User: The target is a winged helix DNA-binding domain-containing protein.

Target sequence: MYNELDPVLSTPVRLAVVSALIKMKQADFSYLMEITKTTQGNLSHQLKKLNEAEYIEVIKTFKGNYPHTICKLTAKGRKAFEKYVEDIKKYLHL

Starting nanobody, numbered sequentially: DVQLVESGGGLVQPGGSLRLSCAASESNFRIFSWAWYRQGPGEQRELVAVITSDGTTNYADSVKGRFTISRDNAKNMVYLLMSNLRPEDTAVYYCNREGLDPWGQGTQVTVSS

Here is the predicted structure of the unmutated complex.
């Protein structure tokens, strides 16, 4: 049975962000820019989508005197990713 | 679906104190970070204080030691305790979820010498 894949996670950028946050306690905006290889504007847009889905916490904070954005995975986001992995296994014959 | 109502602002003399409150209509309040921003006349909105879902706080250098952010997850409330207020703290203060729409109308704080 091929279950529908979560549309929030079915884009390369959003999937990469959530996948990275599975392994990391948190990630900052610069790191997420580097691993996704997308523009600043697109990353910001995709983080907003993930936040609206309640999959990530977006923390607007400070690093020294500078504005700083940090992302962390929520429990809902972790469960959504785990389900996505189980669903995609059928597509990959795993 | 989020509504934000800020209150507790007013006119205060330098050195005074105010406690700002923010009521958020949000079913998943506890999983998000919350922050206070301020906007002075003709200025851009700036981050003042942040409190994360796990209770970690951080502050702009200009308010460290004078302002305290807190949250009450049971009541969906965010607070900003402001002490030793200065004229440069004069602004409209907004609470907000993670820098995203929507924004409330804010609450005016005026520190007048």
């Amino acid at each position: 049975m091929y279950n529908e894949l979560d549309p929030v996670l079915s884009t390369p950028v959003r999937l990469a962000v959530v996948s990275a946050l599975i392994k990391m306690k948190q990630a900052d905006f610069s790191y997420l820019m580097e691993i996704t290889k997308t523009t600043q504007g697109n990353l910001s847009h995709q983080l907003k989508k993930l936040n609206e889905a309640e999959y990530i916490e977006v923390i607007k904070t400070f690093k020294g005197n500078y504005p700083h954005t940090i992302c962390k995975l929520t429990a809902k986001g972790r469960k959504a990713f785990e389900k996505y992995v189980e669903d995609i296994k059928k597509y990959l014959h795993l | 679906d989020v509504q934000l109502v800020e209150s507790g602002g007013g006119l205060v003399q330098p050195g005074g104190s105010l406690r700002l409150s923010c009521a958020a209509s949000e079913s998943n309040f506890r999983i998000f970070s919350w922050a206070w921003y301020r906007q002075g006349p003709g200025e851009q909105r700036e981050l003042v204080a942040v409190i994360t879902s796990d209770g970690t706080t951080n502050y702009a250098d200009s308010v460290k030691g004078r302002f305290t952010i807190s949250r009450d997850n049971a009541k969906n409330m965010v607070y900003l305790l402001m002490s030793n207020l200065r004229p440069e703290d004069t602004a409209v203060y907004y609470c907000n979820r993670e820098g995203l729409d929507p924004w409330g109308q804010g609450t005016q704080v005026t520190v007048s010498s």

All structures and binding effects here are computational predictions, with no experimental measurements behind them.

The nanobody's Ser53, in CDR2, hydrogen-bonds to target Glu57 through both backbone and side chain. Is Ser53Lys predicted to be a poorer binder than the starting design, our initial reference?

Advisor: Yes, a much poorer one, with no reliable bound pose. Lysine complements glutamate's charge, but it is probably too long to reproduce serine's close hydrogen bonding.

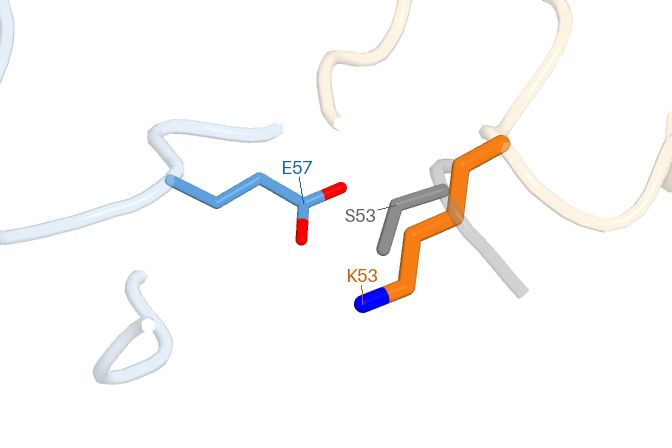
Ser53Lys beside target Glu57, with the old side chain gray, the new one orange and target residues blue. Throughout, dashed lines are the polar contacts of just the one model drawn; the description keeps to bonds found in a majority of the models.

User: The binder's Thr52, also in CDR2, rests against target Ile59. Does Thr52Asp hurt predicted binding?

Advisor: Yes, badly, and the complex becomes uncertain. Aspartate likely puts an unwelcome charge against a hydrophobic side chain, near the already negative Glu57 of the target.

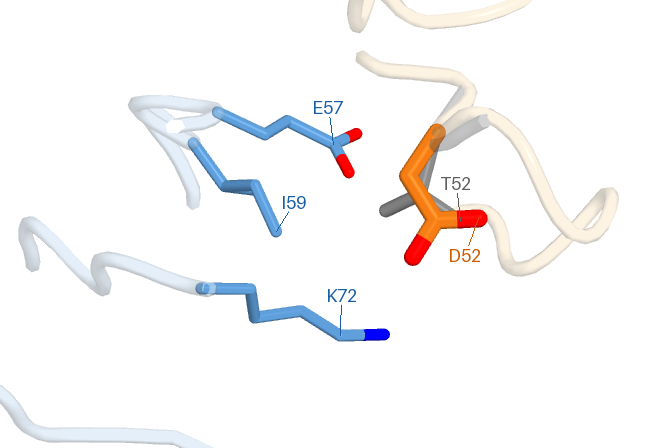
Thr52Asp laid onto the reference pose, with target Glu57, Ile59 and Lys72.

User: In CDR1, Glu26 sits near the like-charged target Glu54, and Phe32 packs against that same residue. Classify the predicted effect of Glu26Arg/Phe32Asn as affinity-enhancing, affinity-reducing or neutral.

Advisor: Affinity-reducing. Arg26 finds no lasting partner. Asn32 hydrogen-bonds to target Asn51, while the binder's Arg97 loses its bond to that residue. Lost aromatic packing may outweigh the relief of repulsion, but the two changes cannot be separated.

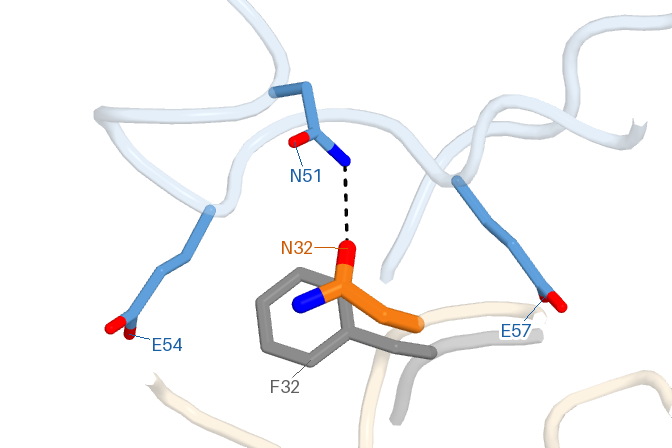
Phe32Asn with target Asn51, Glu54 and Glu57.

User: In CDR3, Glu98 hydrogen-bonds to target Asn51 and the Val58 backbone, close to negative Glu57. Its neighbor Leu100 leans on Asn51. Is Glu98Tyr/Leu100His expected to bind worse than the reference?

Advisor: Yes, worse. Tyr98 lies against target Lys48 and Asn51 without glutamate's hydrogen bonds, and His100 only grazes Ser44 and Lys60. The two rings may fit poorly together, though neither can be blamed individually.

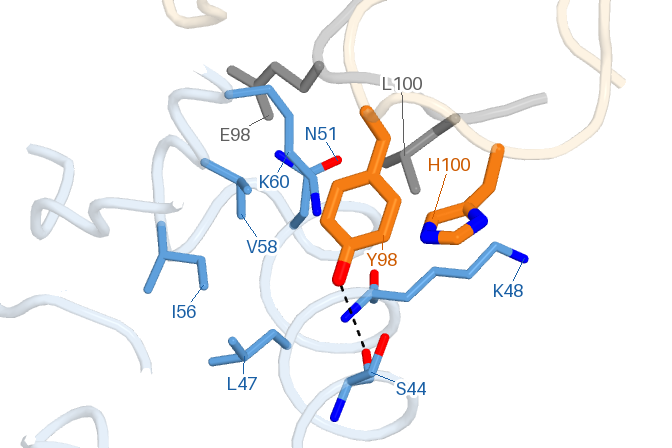
Glu98Tyr/Leu100His with target residues including Ser44, Lys48, Asn51 and Lys60.

User: The binder's Asp54, in CDR2, forms a salt bridge with target Lys72. Is Asp54Glu a poorer binder in the predictions?

Advisor: Yes, far poorer, with no dependable pose. The charge is the same, so the extra methylene may be what this part of the loop cannot accommodate.

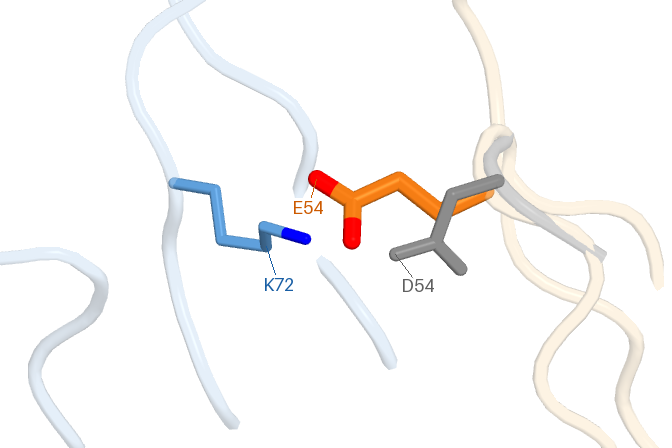
Asp54Glu laid onto the reference pose, with target Lys72.

User: Asn28 in CDR1 touches and hydrogen-bonds to target Glu54. Does Asn28Leu hurt modelled binding?

Advisor: Yes, severely, and no convincing complex emerges. Leucine is similar in size but cannot donate a side-chain hydrogen bond, which probably leaves the target's carboxylate without a suitable partner.

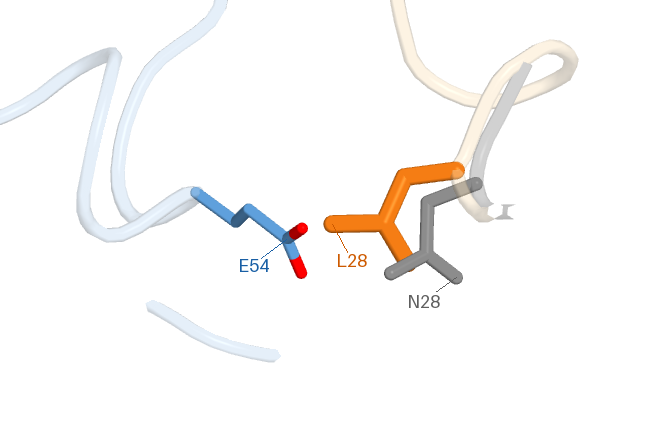
Asn28Leu laid onto the reference pose, with target Glu54.

User: Back at the binder's Ser53, which bonds to target Glu57, how do the predictions classify Ser53Leu?

Advisor: Strongly affinity-reducing, with the binding pose unresolved. Leucine, like lysine, adds bulk and removes the hydroxyl, suggesting that this spot needs a small hydrogen-bond donor.

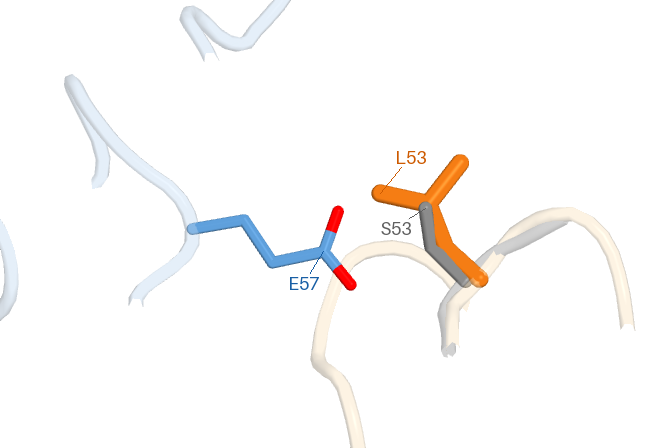
Ser53Leu laid onto the reference pose, with target Glu57.

User: Leu100 in CDR3 packs against Asn51 on the target's helix. Is Leu100Gln predicted to bind worse than the reference?

Advisor: No, better. Gln100 hydrogen-bonds to Asn51, so the gain plausibly comes from pairing two amides where leucine offered only surface contact. This mutant becomes the reference.

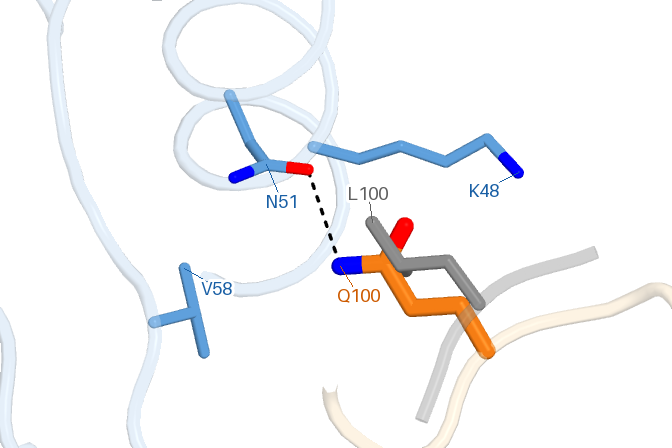
Leu100Gln with target Lys48, Asn51 and Val58.

User: The binder's Ser53 and Asp54 hold target Glu57 and Lys72, respectively. Is Ser53Tyr/Asp54Glu expected to be a poorer binder than the new reference?

Advisor: Yes, much poorer, and it has no trustworthy pose. Asp54Glu was already damaging alone, so tyrosine's share is unknown, although its ring seems unlikely to fit in serine's place.

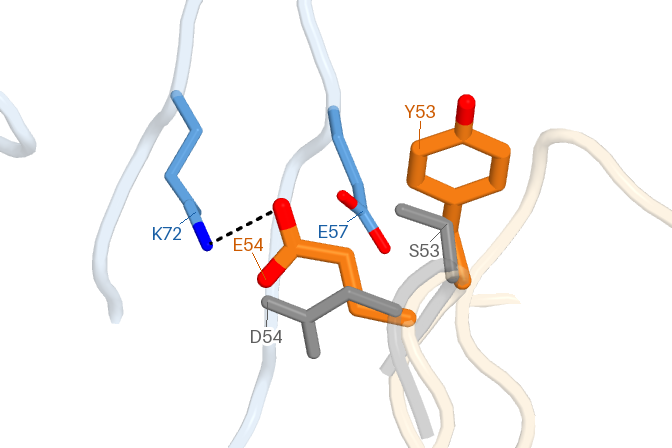
Ser53Tyr/Asp54Glu with target Glu57 and Lys72.

User: Ser33 in CDR1 contacts target Glu57 and hydrogen-bonds to the Val58 backbone. Does Ser33Gly hurt computed binding?

Advisor: Yes, greatly, leaving the bound arrangement in doubt. Glycine removes the small side chain that fits against the target's strand, and it may also loosen the loop.

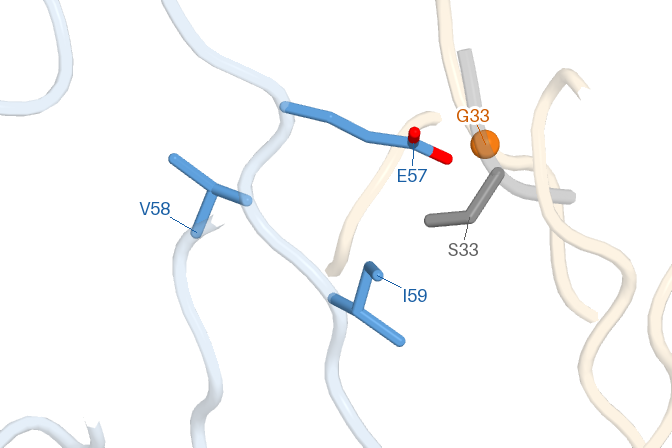
Ser33Gly with target Glu57, Val58 and Ile59.

User: Tyr59 in CDR2 only brushes target Phe62, and Gly99 in CDR3 hardly reaches target Lys60. Is Tyr59Val/Gly99Ala predicted to be affinity-enhancing, affinity-reducing or neutral?

Advisor: Affinity-reducing. Val59 remains marginal, while Ala99 now packs against Lys60. These contacts do not explain the loss; either change might disturb the nanobody's own conformation.

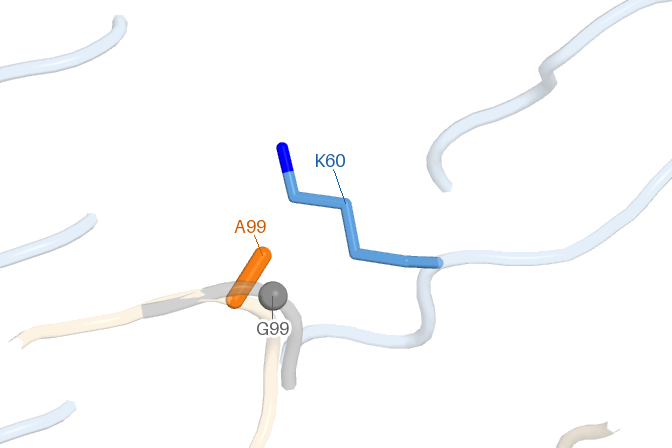
Gly99Ala with target Lys60.

User: The binder's Glu98 bonds to target Asn51 and the Val58 backbone while sitting near Glu57, and Gln100 also bonds to Asn51. Is Glu98Gly/Gln100Phe worse at binding in the predictions?

Advisor: No, it is better and becomes the reference. Phe100 nestles against target Leu47, Lys48, Asn51 and Val58, while Gly98 makes almost no contact. The binder's Phe32 gains packing with Asn51, and Ser33 with Ile59, although the bond from Ser33 to Val58 and the Asp54 salt bridge disappear. Glycine probably removes repulsion and makes room for the ring to cover a partly hydrophobic patch, but credit belongs to the pair.

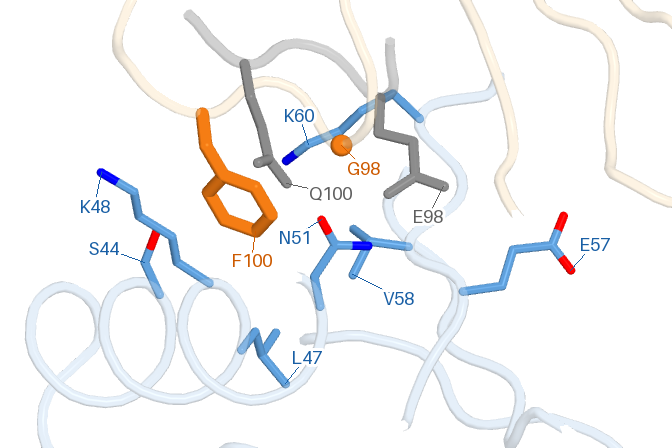
Glu98Gly/Gln100Phe with target residues including Leu47, Lys48, Asn51, Glu57 and Val58.

User: In this reference, the binder's Asn28 still bonds to target Glu54, and Ser33 rests on Glu57 and Ile59. Is Asn28Ile/Ser33Gly a poorer predicted binder?

Advisor: Yes, by a wide margin. Ile28 touches Glu54 without a hydrogen bond, and Gly33 trades serine's packing for a backbone bond to Glu57. The binder's Ile31, Phe32 and Val50 also lose contacts. Both changes echo earlier setbacks, so both may contribute.

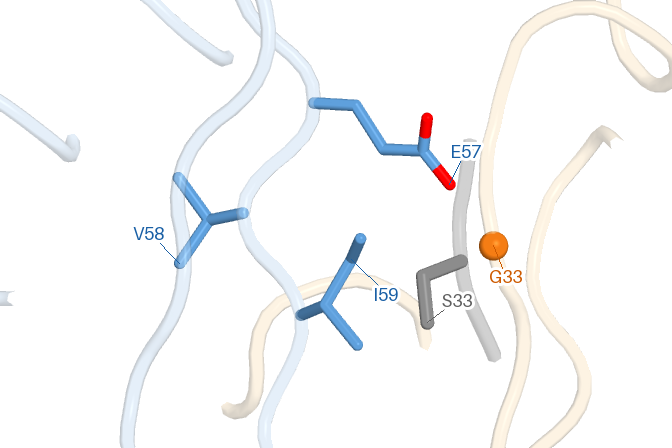
Ser33Gly with target Glu57, Val58 and Ile59.

User: Starting again from Ser33 against target Glu57 and Ile59, does Ser33Glu hurt predicted binding?

Advisor: Yes, considerably. Glu33 forms hydrogen bonds with Glu57 and Val58 and packs along the strand, but it brings a negative charge beside Glu57. The binder's Ile31, Phe32 and Val50 again lose contacts. Taken with glycine, this suggests the position needs a small, uncharged side chain.

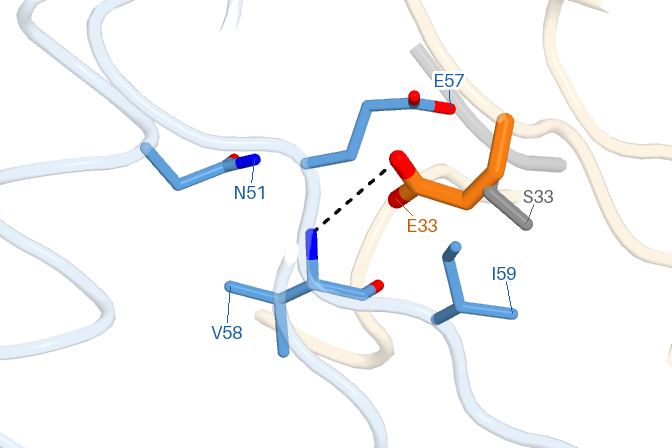
Ser33Glu with target Asn51, Glu57, Val58 and Ile59.

User: Val50 in CDR2 lies against target Lys60 and Thr61. How would you classify the computed effect of Val50Glu?

Advisor: Affinity-reducing. Glu50 keeps both contacts and adds a hydrogen bond to Thr61, but the binder's Asn58 no longer packs on target Phe62. Partly burying a carboxylate may cost more than the new bond returns.

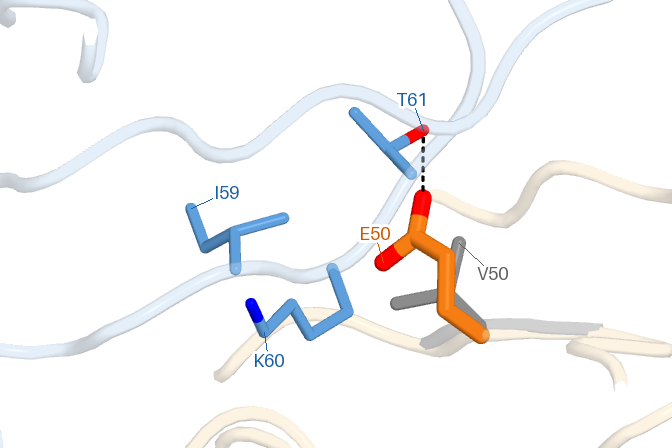
Val50Glu with target Ile59, Lys60 and Thr61.

User: Gly98 in CDR3 scarcely contacts target Val58 and Lys60. Is Gly98Gln expected to bind worse than the reference?

Advisor: Yes, far worse. Gln98 packs along Val58, Ile59 and Lys60 and bonds to the Lys60 backbone. However, the binder's Ser33 loses Ile59, and its Leu47 and Val50 lose Lys60. With Phe100 present, a side chain here seems to wedge its neighbors away from the strand, even without a charge.

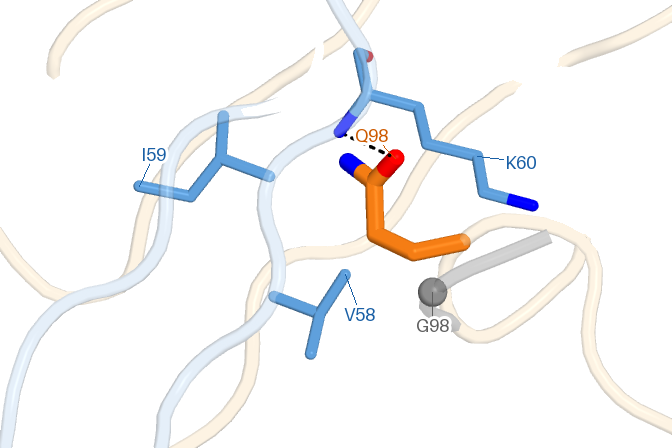
Gly98Gln with target Val58, Ile59 and Lys60.

User: The binder's Tyr59 has only a glancing contact with target Phe62. Is Tyr59Thr predicted to be a poorer binder?

Advisor: No, an equivalent one, and the reference stays as it is. Thr59 is just as peripheral, so the ring appears dispensable. That hints at Gly99Ala as the cause of the earlier double mutant's loss, though valine was never tried alone.

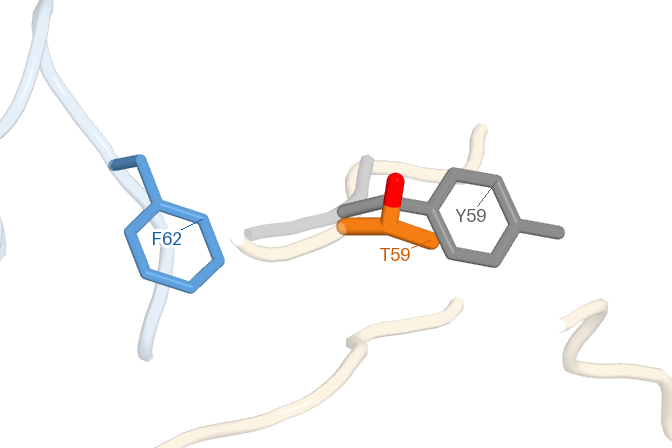
Tyr59Thr with target Phe62.

User: The binder's Ser53 still makes its two hydrogen bonds to target Glu57. Does Ser53Asn hurt modelled binding?

Advisor: Yes, it hurts. Asn53 loses both bonds and hardly meets Glu57. The binder's Ser33 bonds to that glutamate instead, while Ile31 and Phe32 give up contacts with target Glu54 and Asn51. Even a modestly larger polar side chain apparently misses serine's geometry.

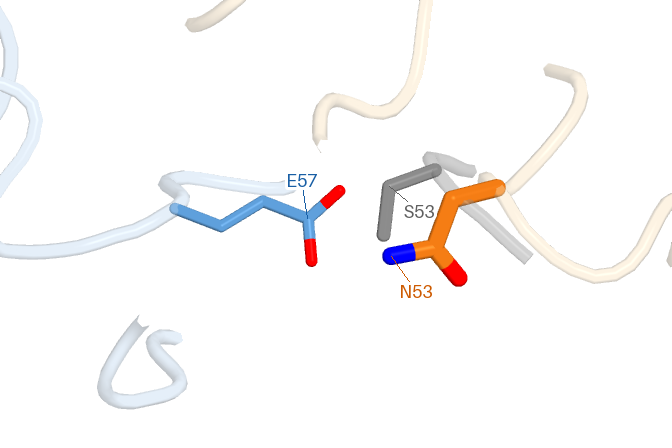
Ser53Asn with target Glu57.

User: Which design is best overall, and what does this target want from a binder?

Advisor: The best carries Glu98Gly/Leu100Phe relative to the start, with position 100 passing through glutamine on the way. It is predicted to bind far better than the starting nanobody, with a confidently modelled interface.

Final sequence: DVQLVESGGGLVQPGGSLRLSCAASESNFRIFSWAWYRQGPGEQRELVAVITSDGTTNYADSVKGRFTISRDNAKNMVYLLMSNLRPEDTAVYYCNRGGFDPWGQGTQVTVSS

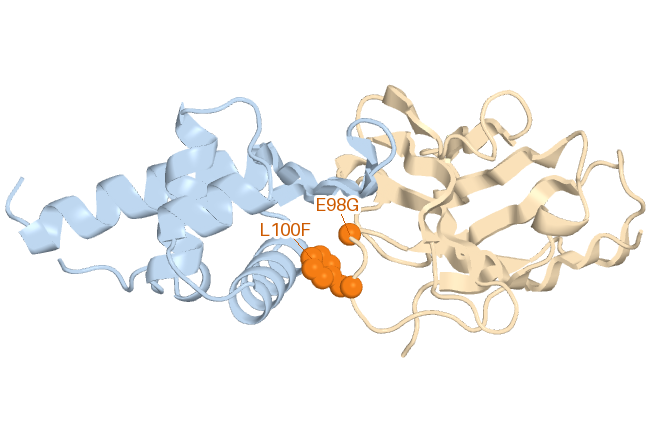
The whole final complex, with the target pale blue, the binder pale orange and side chains that differ from the start as orange spheres.

The predictions favor an aromatic ring at binder position 100 paired with glycine at 98. Phe100 then covers target Leu47, Lys48, Asn51 and Val58, flanked by hydrogen bonds from the binder's Arg97 to Asn51 and its Asp101 backbone to Lys48.

Along the target's strand, they favor compact, uncharged binder residues: Ser53 bonding to Glu57, Ser33 against Glu57 and Ile59, Thr52 against Ile59, and Val50 against Lys60 and Thr61. The binder's Leu47, Asn58 and Ala60 cover target Phe62, although they were never varied. At the target's Glu54, a hydrogen-bond donor such as Asn28 is preferred, with Ile31 and Phe32 packing alongside. Binder position 54 does better with aspartate than glutamate, even though the final design lacks its salt bridge, while position 59 tolerates threonine.

On the binder, the predictions argue against acidic side chains at 33, 50 and 52, larger ones at 53, a hydrophobic one at 28, glycine at 33, and filling the space at 98 beside Phe100. An added contact is no guarantee of improvement here, especially when neighboring residues lose theirs.